How does a binder hold a surface where oily side chains lie right beside charges of both signs? Our target, a TusA family sulfurtransferase from Candidatus Rokubacteria bacterium, poses that problem across a strand, a loop and a helix.

The target sequence: MPGADLKLDCVGLFCPMPVLKTREAMRRLEPGQILEMTSDDPASEADVRSWTTRTGNELMEIDRNGATFRFLIRKAR

The starting nanobody: QVQLVESGGGLVQAGGSLRLSCAASGSISEDVTTGWYRQAPGKERELVAAILPDNDIYYADSVKGRFTISRDNAKNTVYLQMNSLKPEDTAVYYCNFIRDTLAPGKIRRYLYWGKGTPVTVSS

The two are predicted to dock like this:
């Protein structure tokens, strides 16, 4: 299981703030590096899938534990 | 500890305007995400507008073209100018500050909420 280069906790944030914070956090990463983002907003899976498709970043993994989603996202070139 | 105080709410007729203010007590620097949320009776709280630290601005589709968010960093104050108000804008409006700090391998989040200012738009 690949590890993350940066962890971002978005628990308690409302749609679309988790994706906005993900975009902001990606600016701290170099291409190929991995962000782990966690969220408990039910819209987050759809938002993250749409955002990664639109931007070309790779959604590597989605895990769900109860109401909490964990995303691993690799920054594109 | 940061405290947020909203002001400027009230009763206004449809088509009217209001300007909300949110003043922060304590030091919140320019790396803060500032936002306005609203909650109508029986509905979930929703994000209305936000300014991110890179000055990127978000508006909900329902308010685009009518509402303007701005901030005055010298006063640690954020504003919401609400024009062309509609009865469906009736809600309690809350300001929110999010401060992110970089620690090794993670971003720590600090979240602050105001107590809310009611806005009623009559038809």
């Amino acid at each position: 299981m690949p590890g993350a280069d940066l962890k971002l906790d978005c628990v308690g944030l409302f749609c679309p703030m988790p994706v906005l914070k993900t975009r902001e956090a990606m600016r701290r990463l170099e291409p190929g590096q991995i962000l782990e983002m966690t969220s408990d907003d039910p819209a987050s899976e759809a938002d993250v899938r749409s955002w990664t498709t639109r931007t070309g970043n790779e959604l590597m993994e989605i895990d769900r534990n109860g109401a909490t989603f964990r995303f691993l996202i690799r920054k594109a070139r | 500890q940061v405290q947020l105080v909203e002001s400027g709410g009230g009763l206004v007729q449809a088509g009217g305007s209001l300007r909300l203010s949110c003043a922060a007590s304590g030091s919140i620097s320019e790396d803060v995400t500032t936002g306005w949320y609203r909650q109508a009776p029986g509905k979930e709280r929703e994000l209305v507008a936000a300014i991110l630290p890179d000055n990127d601005i978000y508006y909900a589709d329902s308010v685009k073209g009518r509402f303007t968010i701005s901030r005055d960093n010298a006063k640690n104050t954020v504003y919401l100018q609400m024009n062309s108000l509609k009865p469906e804008d009736t809600a309690v409006y809350y300001c929110n500050f999010i401060r992110d700090t970089l620690a090794p391998g993670k971003i720590r989040r600090y979240l602050y909420w105001g107590k809310g200012t009611p806005v009623t738009v009559s038809s």

Every structure here is modeled, so every effect on binding is a prediction, not a measurement. Numbering runs sequentially along each chain, without an antibody scheme. Each variant is built on and compared with the best design so far, the incumbent.

## Position 111

We begin with L111P, and computed binding goes down. Leu111, in the binder's CDR3 loop, rests against target Leu13. Proline shortens that reach and restricts the backbone, but this variant cannot be placed reliably, so the cause is uncertain.

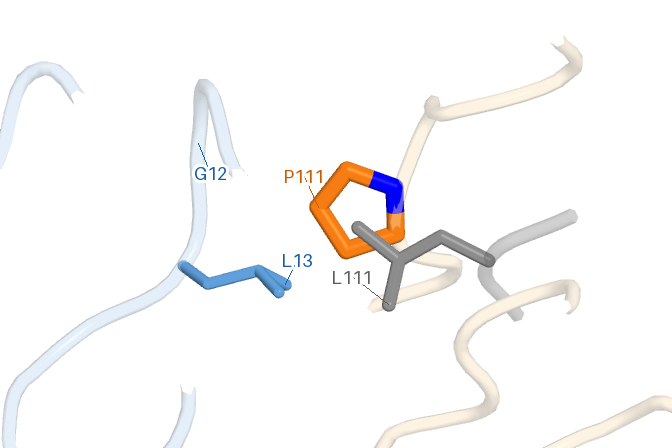
L111P beside target Gly12 and Leu13, with the old side chain gray, the new orange and the target blue. Here and below, any dashes link polar atoms that lie close in one sampled model; only those that persist from model to model count as bonds in the text.

## Positions 53 and 100

P53S/D100T ranks far lower. In the incumbent, CDR2 Pro53 touches target Glu24, while CDR3 Asp100 forms a salt bridge with target Lys21. Losing that bridge may outweigh relieving repulsion between Asp100 and Glu24, but with two replacements and no dependable structure, we cannot assign blame.

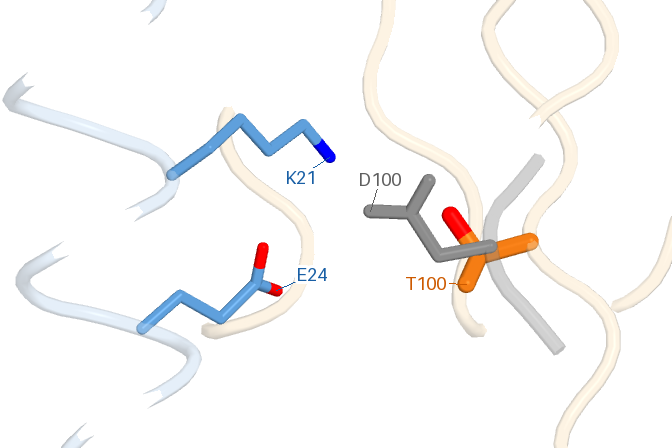
D100T, overlaid on the earlier pose, near target Lys21 and Glu24.

## Position 52

With L52D, predicted affinity is lower. Leu52 in CDR2 lies against Leu20 on the target helix. The new arrangement is unresolved, but burying a carboxylate against leucine would plausibly cost hydration and offer little in return.

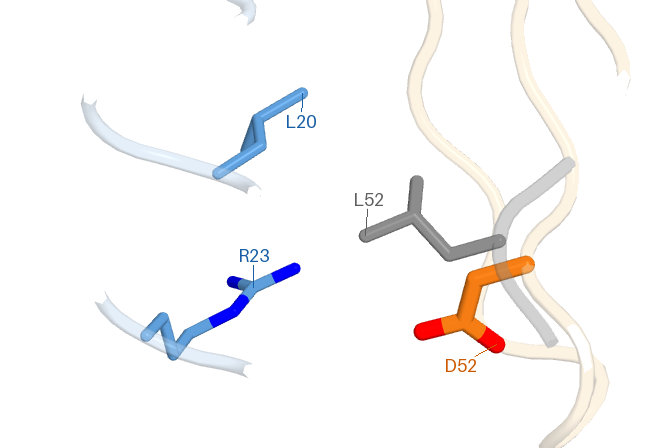
L52D near target Leu20 and Arg23.

## Positions 106 and 109

K106T/R109N ranks higher and becomes the incumbent. In CDR3, Thr106 keeps the contact with target Lys7 without setting one lysine beside another. Asn109, like the arginine, touches target Leu13 and hydrogen bonds to the Asp9 backbone, though the bond to Val11 goes.

Nearby, binder Ile107 gains a backbone hydrogen bond to target Asp9 and binder Arg108 a salt bridge to it, while binder Leu102 leaves target Arg28. Closer pairing with the strand may explain the gain, which belongs to the replacements jointly.

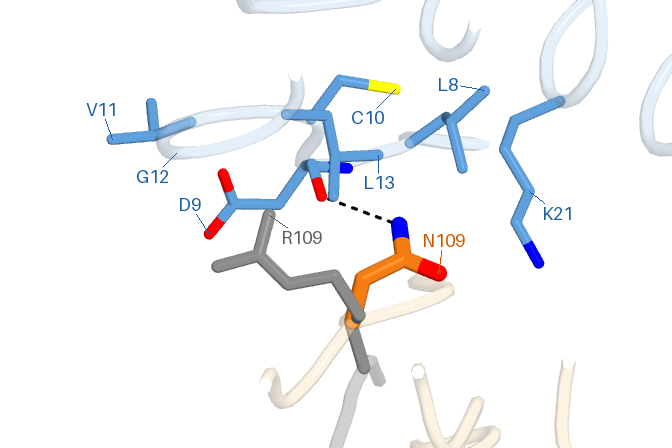
R109N beside target Asp9, Val11, Leu13 and Lys21.

## Positions 54 and 111

With D54G/L111P, computed binding goes up sharply, and both replacements carry forward. Gly54 in CDR2 gives up a salt bridge to target Arg27 but removes a negative charge near target Glu24. Pro111 preserves the contact with target Leu13. Binder Tyr37 and Asn109 gain hydrogen bonds to the target backbone at Phe14 and Asp9, respectively.

Remember that L111P alone ranks lower in the starting design. Relief of repulsion at 54 is therefore a tempting explanation, although proline may also behave differently in the altered CDR3.

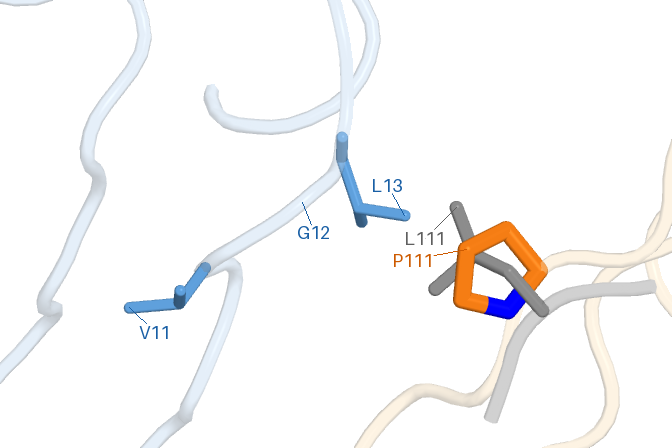
L111P near target Val11, Gly12 and Leu13.

## Position 33

T33E lowers predicted affinity. Thr33 in CDR1 touches target Met17 and hydrogen bonds to Lys21. Glutamate makes a salt bridge with that lysine, but leaves Met17 and approaches target Glu24, and binder Tyr37 loses its hydrogen bond. The new ion pair apparently cannot repay the repulsion and lost fit.

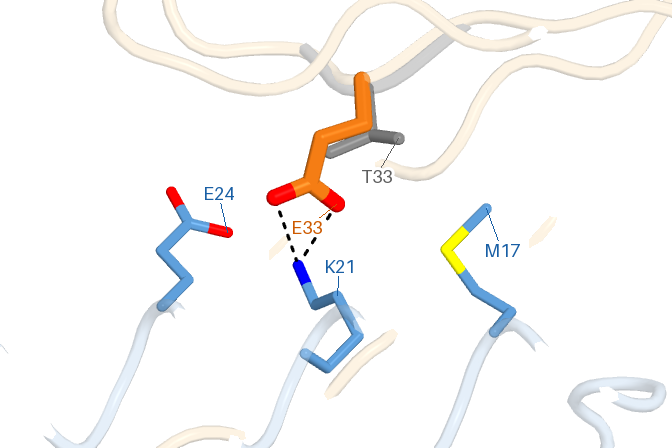
T33E among target Met17, Lys21 and Glu24.

## Position 58

Y58G ranks about the same, so the incumbent stays. The CDR2 tyrosine covers target Pro16 and Leu20, whereas glycine makes no lasting contact. The contacts do not explain why removing an entire ring costs so little.

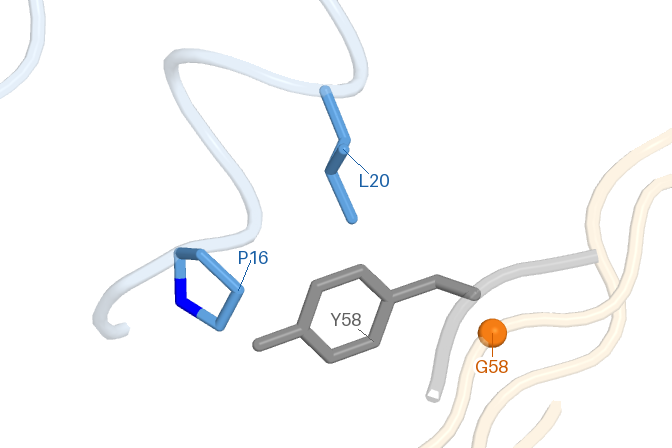
Y58G beside target Pro16 and Leu20.

## Positions 98 and 105

For I98V/G105L, computed binding goes down steeply. In CDR3, Ile98 nestles among target Leu13, Met17 and Lys21, and Gly105 pairs its backbone with target Lys7. Valine might underfill the first site and leucine strain the second, but no trustworthy complex emerges to tell us.

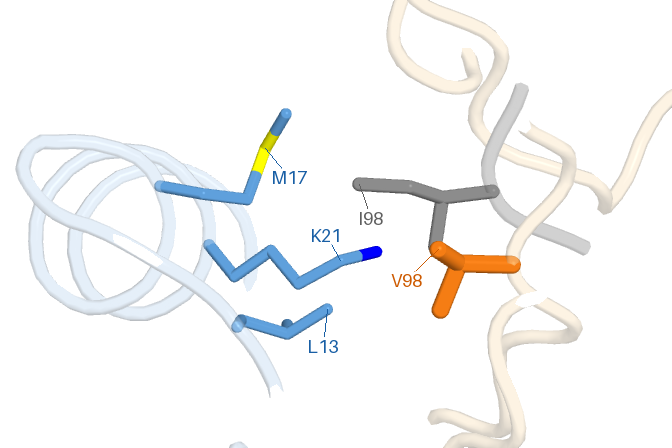
I98V among target Leu13, Met17 and Lys21.

## Position 105

G105S alone ranks far lower. Glycine's backbone bond to target Lys7 can no longer be confirmed, because the binding geometry becomes uncertain. Since even serine is costly, the loop probably needs a conformation or close approach that glycine allows, which could also apply to leucine here.

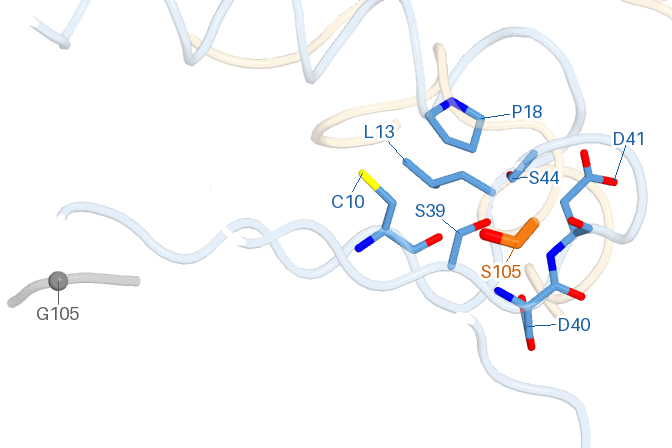
G105S, overlaid on the earlier pose, with target residues including Cys10, Leu13 and Asp40.

## Positions 106 and 109

Predicted affinity is far lower for T106Q/N109W. Gln106 still touches target Lys7. In the incumbent, Asn109 hydrogen bonds to target Asp9 and Lys21; tryptophan lies against target Leu8, Leu13 and Lys21 without those bonds. That suggests bulk is a poor substitute for polar pairing, though glutamine may contribute.

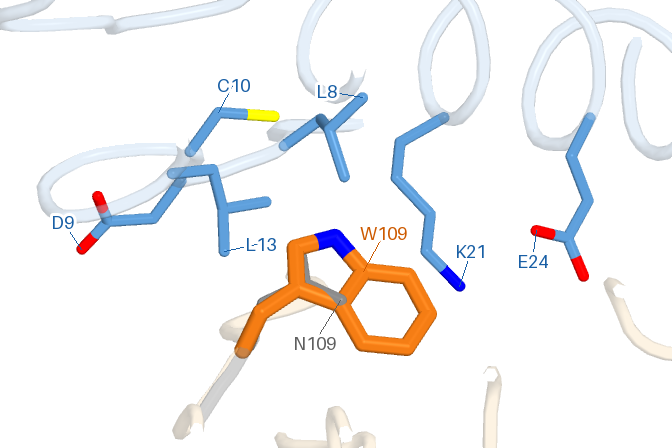
N109W near target Leu8, Asp9, Leu13 and Lys21.

## Position 109

The reversion N109R sends computed binding far down. Arginine now touches only target Leu8, giving up asparagine's contacts with Asp9, Leu13 and Lys21. This isolates position 109: in the present background, the short neutral amide is strongly favored, probably because it fits between these partners.

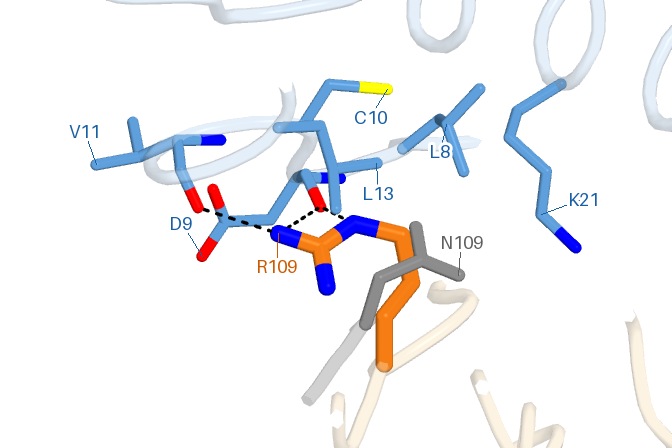
N109R beside target Leu8, Asp9, Leu13 and Lys21.

## Positions 58 and 109

Y58M/N109D ranks far lower. The model cannot settle on a placement, but since position 58 tolerates glycine, suspicion falls on Asp109. It matches asparagine in size, yet its side chain cannot donate a hydrogen bond to the backbone of target Asp9. Methionine's part remains untested.

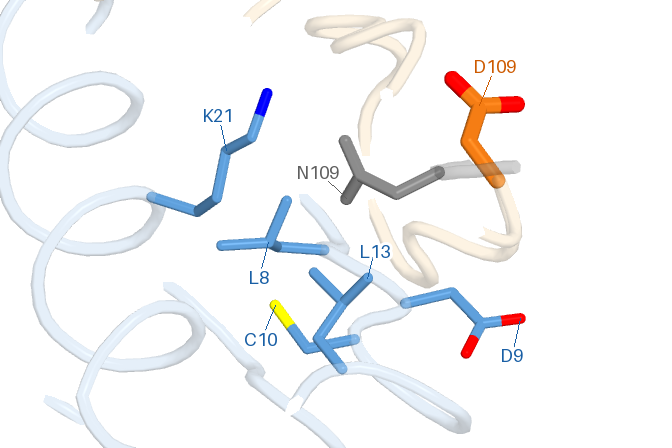
N109D, overlaid on the earlier pose, near target Asp9 and Lys21.

## Position 104

With P104G, predicted affinity is higher, and we have a new incumbent. Neither residue holds a steady contact with the target. Binder Ile107 even leaves target Arg28, and binder Asn109 loses its main-chain bond to target Asp9, so contacts do not explain the gain. Perhaps glycine lets CDR3 turn with less strain.

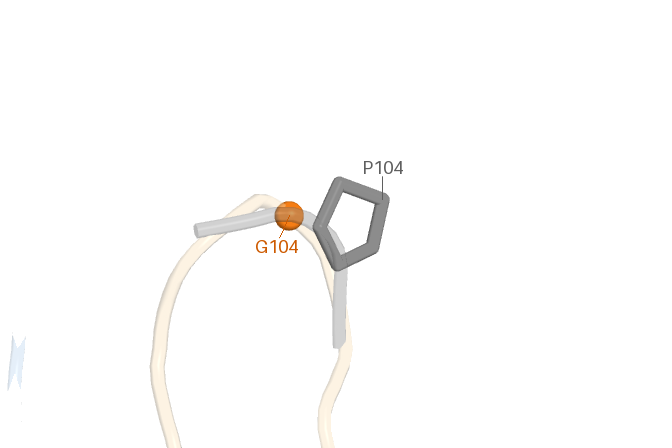
P104G, with no target residue close enough to draw.

## Positions 100 and 107

Computed binding goes down with D100G/I107W. Gly100 sheds both the salt bridge to target Lys21 and the repulsion from Glu24. Trp107 retains the backbone bonds to target Lys7 and Asp9 and still touches Leu8, but trades Leu6 for Arg28. Either replacement could be responsible.

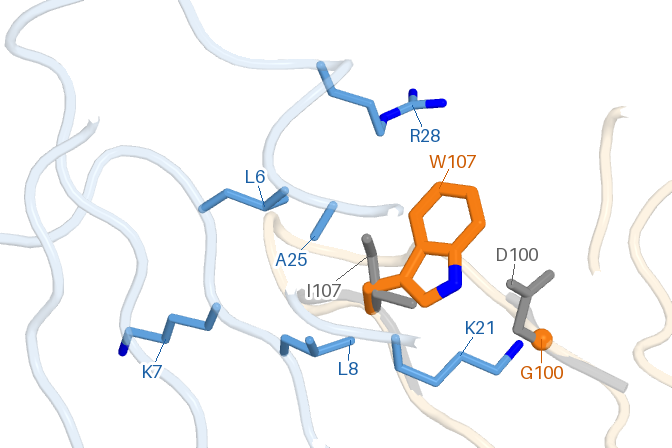
D100G/I107W with target Leu6, Leu8, Lys21 and Arg28.

## Positions 98 and 109

I98R/N109R ranks far below the incumbent. No reliable complex is predicted, but Arg98 would bring charge to where isoleucine meets target Leu13, Met17 and the already positive Lys21. Because N109R is damaging alone, we cannot tell what I98R adds.

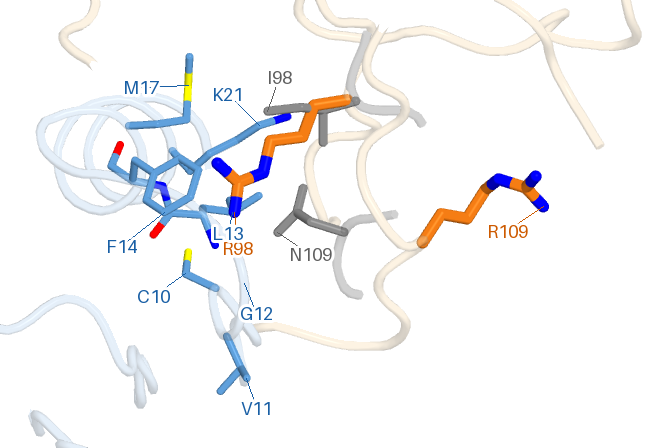
I98R/N109R, overlaid on the earlier pose, near target Leu13, Met17 and Lys21.

## Positions 52 and 109

For L52F/N109K, predicted affinity is much lower. Phe52 keeps target Leu20 and adds Met17, but binder Pro53 leaves target Glu24, and binder Asp56 loses its salt bridge to target Arg23. Lys109 bonds to the backbone of target Asp9, yet replaces a hydrogen bond to target Lys21 with a like charge. Both CDR2 crowding and repulsion may contribute.

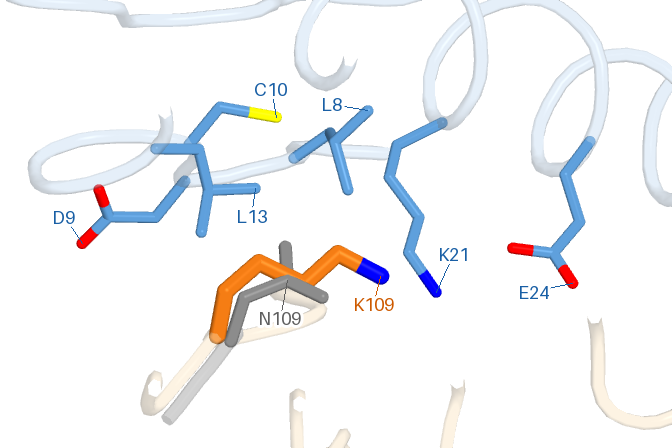
N109K near target Asp9, Leu13 and Lys21.

## What this target wants

The best design overall carries D54G/P104G/K106T/R109N/L111P. It ranks far higher than the start, and its interface is modeled with confidence.

Its sequence: QVQLVESGGGLVQAGGSLRLSCAASGSISEDVTTGWYRQAPGKERELVAAILPGNDIYYADSVKGRFTISRDNAKNTVYLQMNSLKPEDTAVYYCNFIRDTLAGGTIRNYPYWGKGTPVTVSS

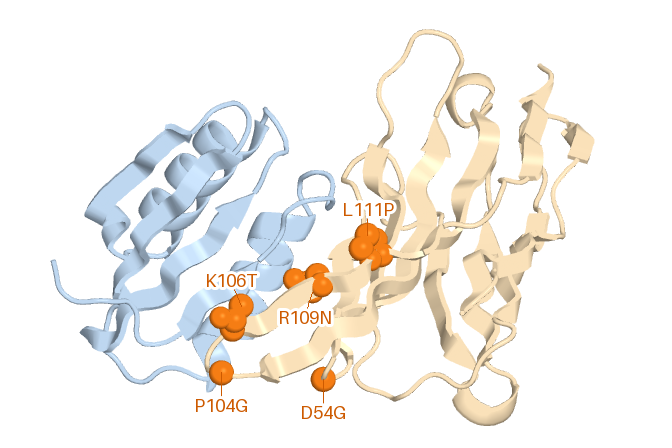
The final complex, with the target pale blue, the binder pale orange and side chains changed from the start as orange spheres.

The predictions favor a CDR3 that pairs with the target strand through the backbones of Gly105 and Ile107, with glycine at 104 and Arg108 meeting target Asp9. At 109 they favor asparagine, a compact hydrogen bond donor and acceptor.

The favored design also covers the oily patch: binder Ile98 and Pro111 meet target Leu13, binder Leu52 meets target Leu20, and framework Tyr37 and Trp113 flank target Phe14. The ring at binder position 58 appears dispensable. Along the helix, binder Thr33 and Asp100 engage target Lys21, while binder Asp56 pairs with target Arg23 and Arg27.

The predictions argue against a side chain at 105, bulky or charged residues at 109, and acids at 33, 52 and possibly 54. On this surface, judge each charge by all its neighbors, since a salt bridge can come with repulsion next door.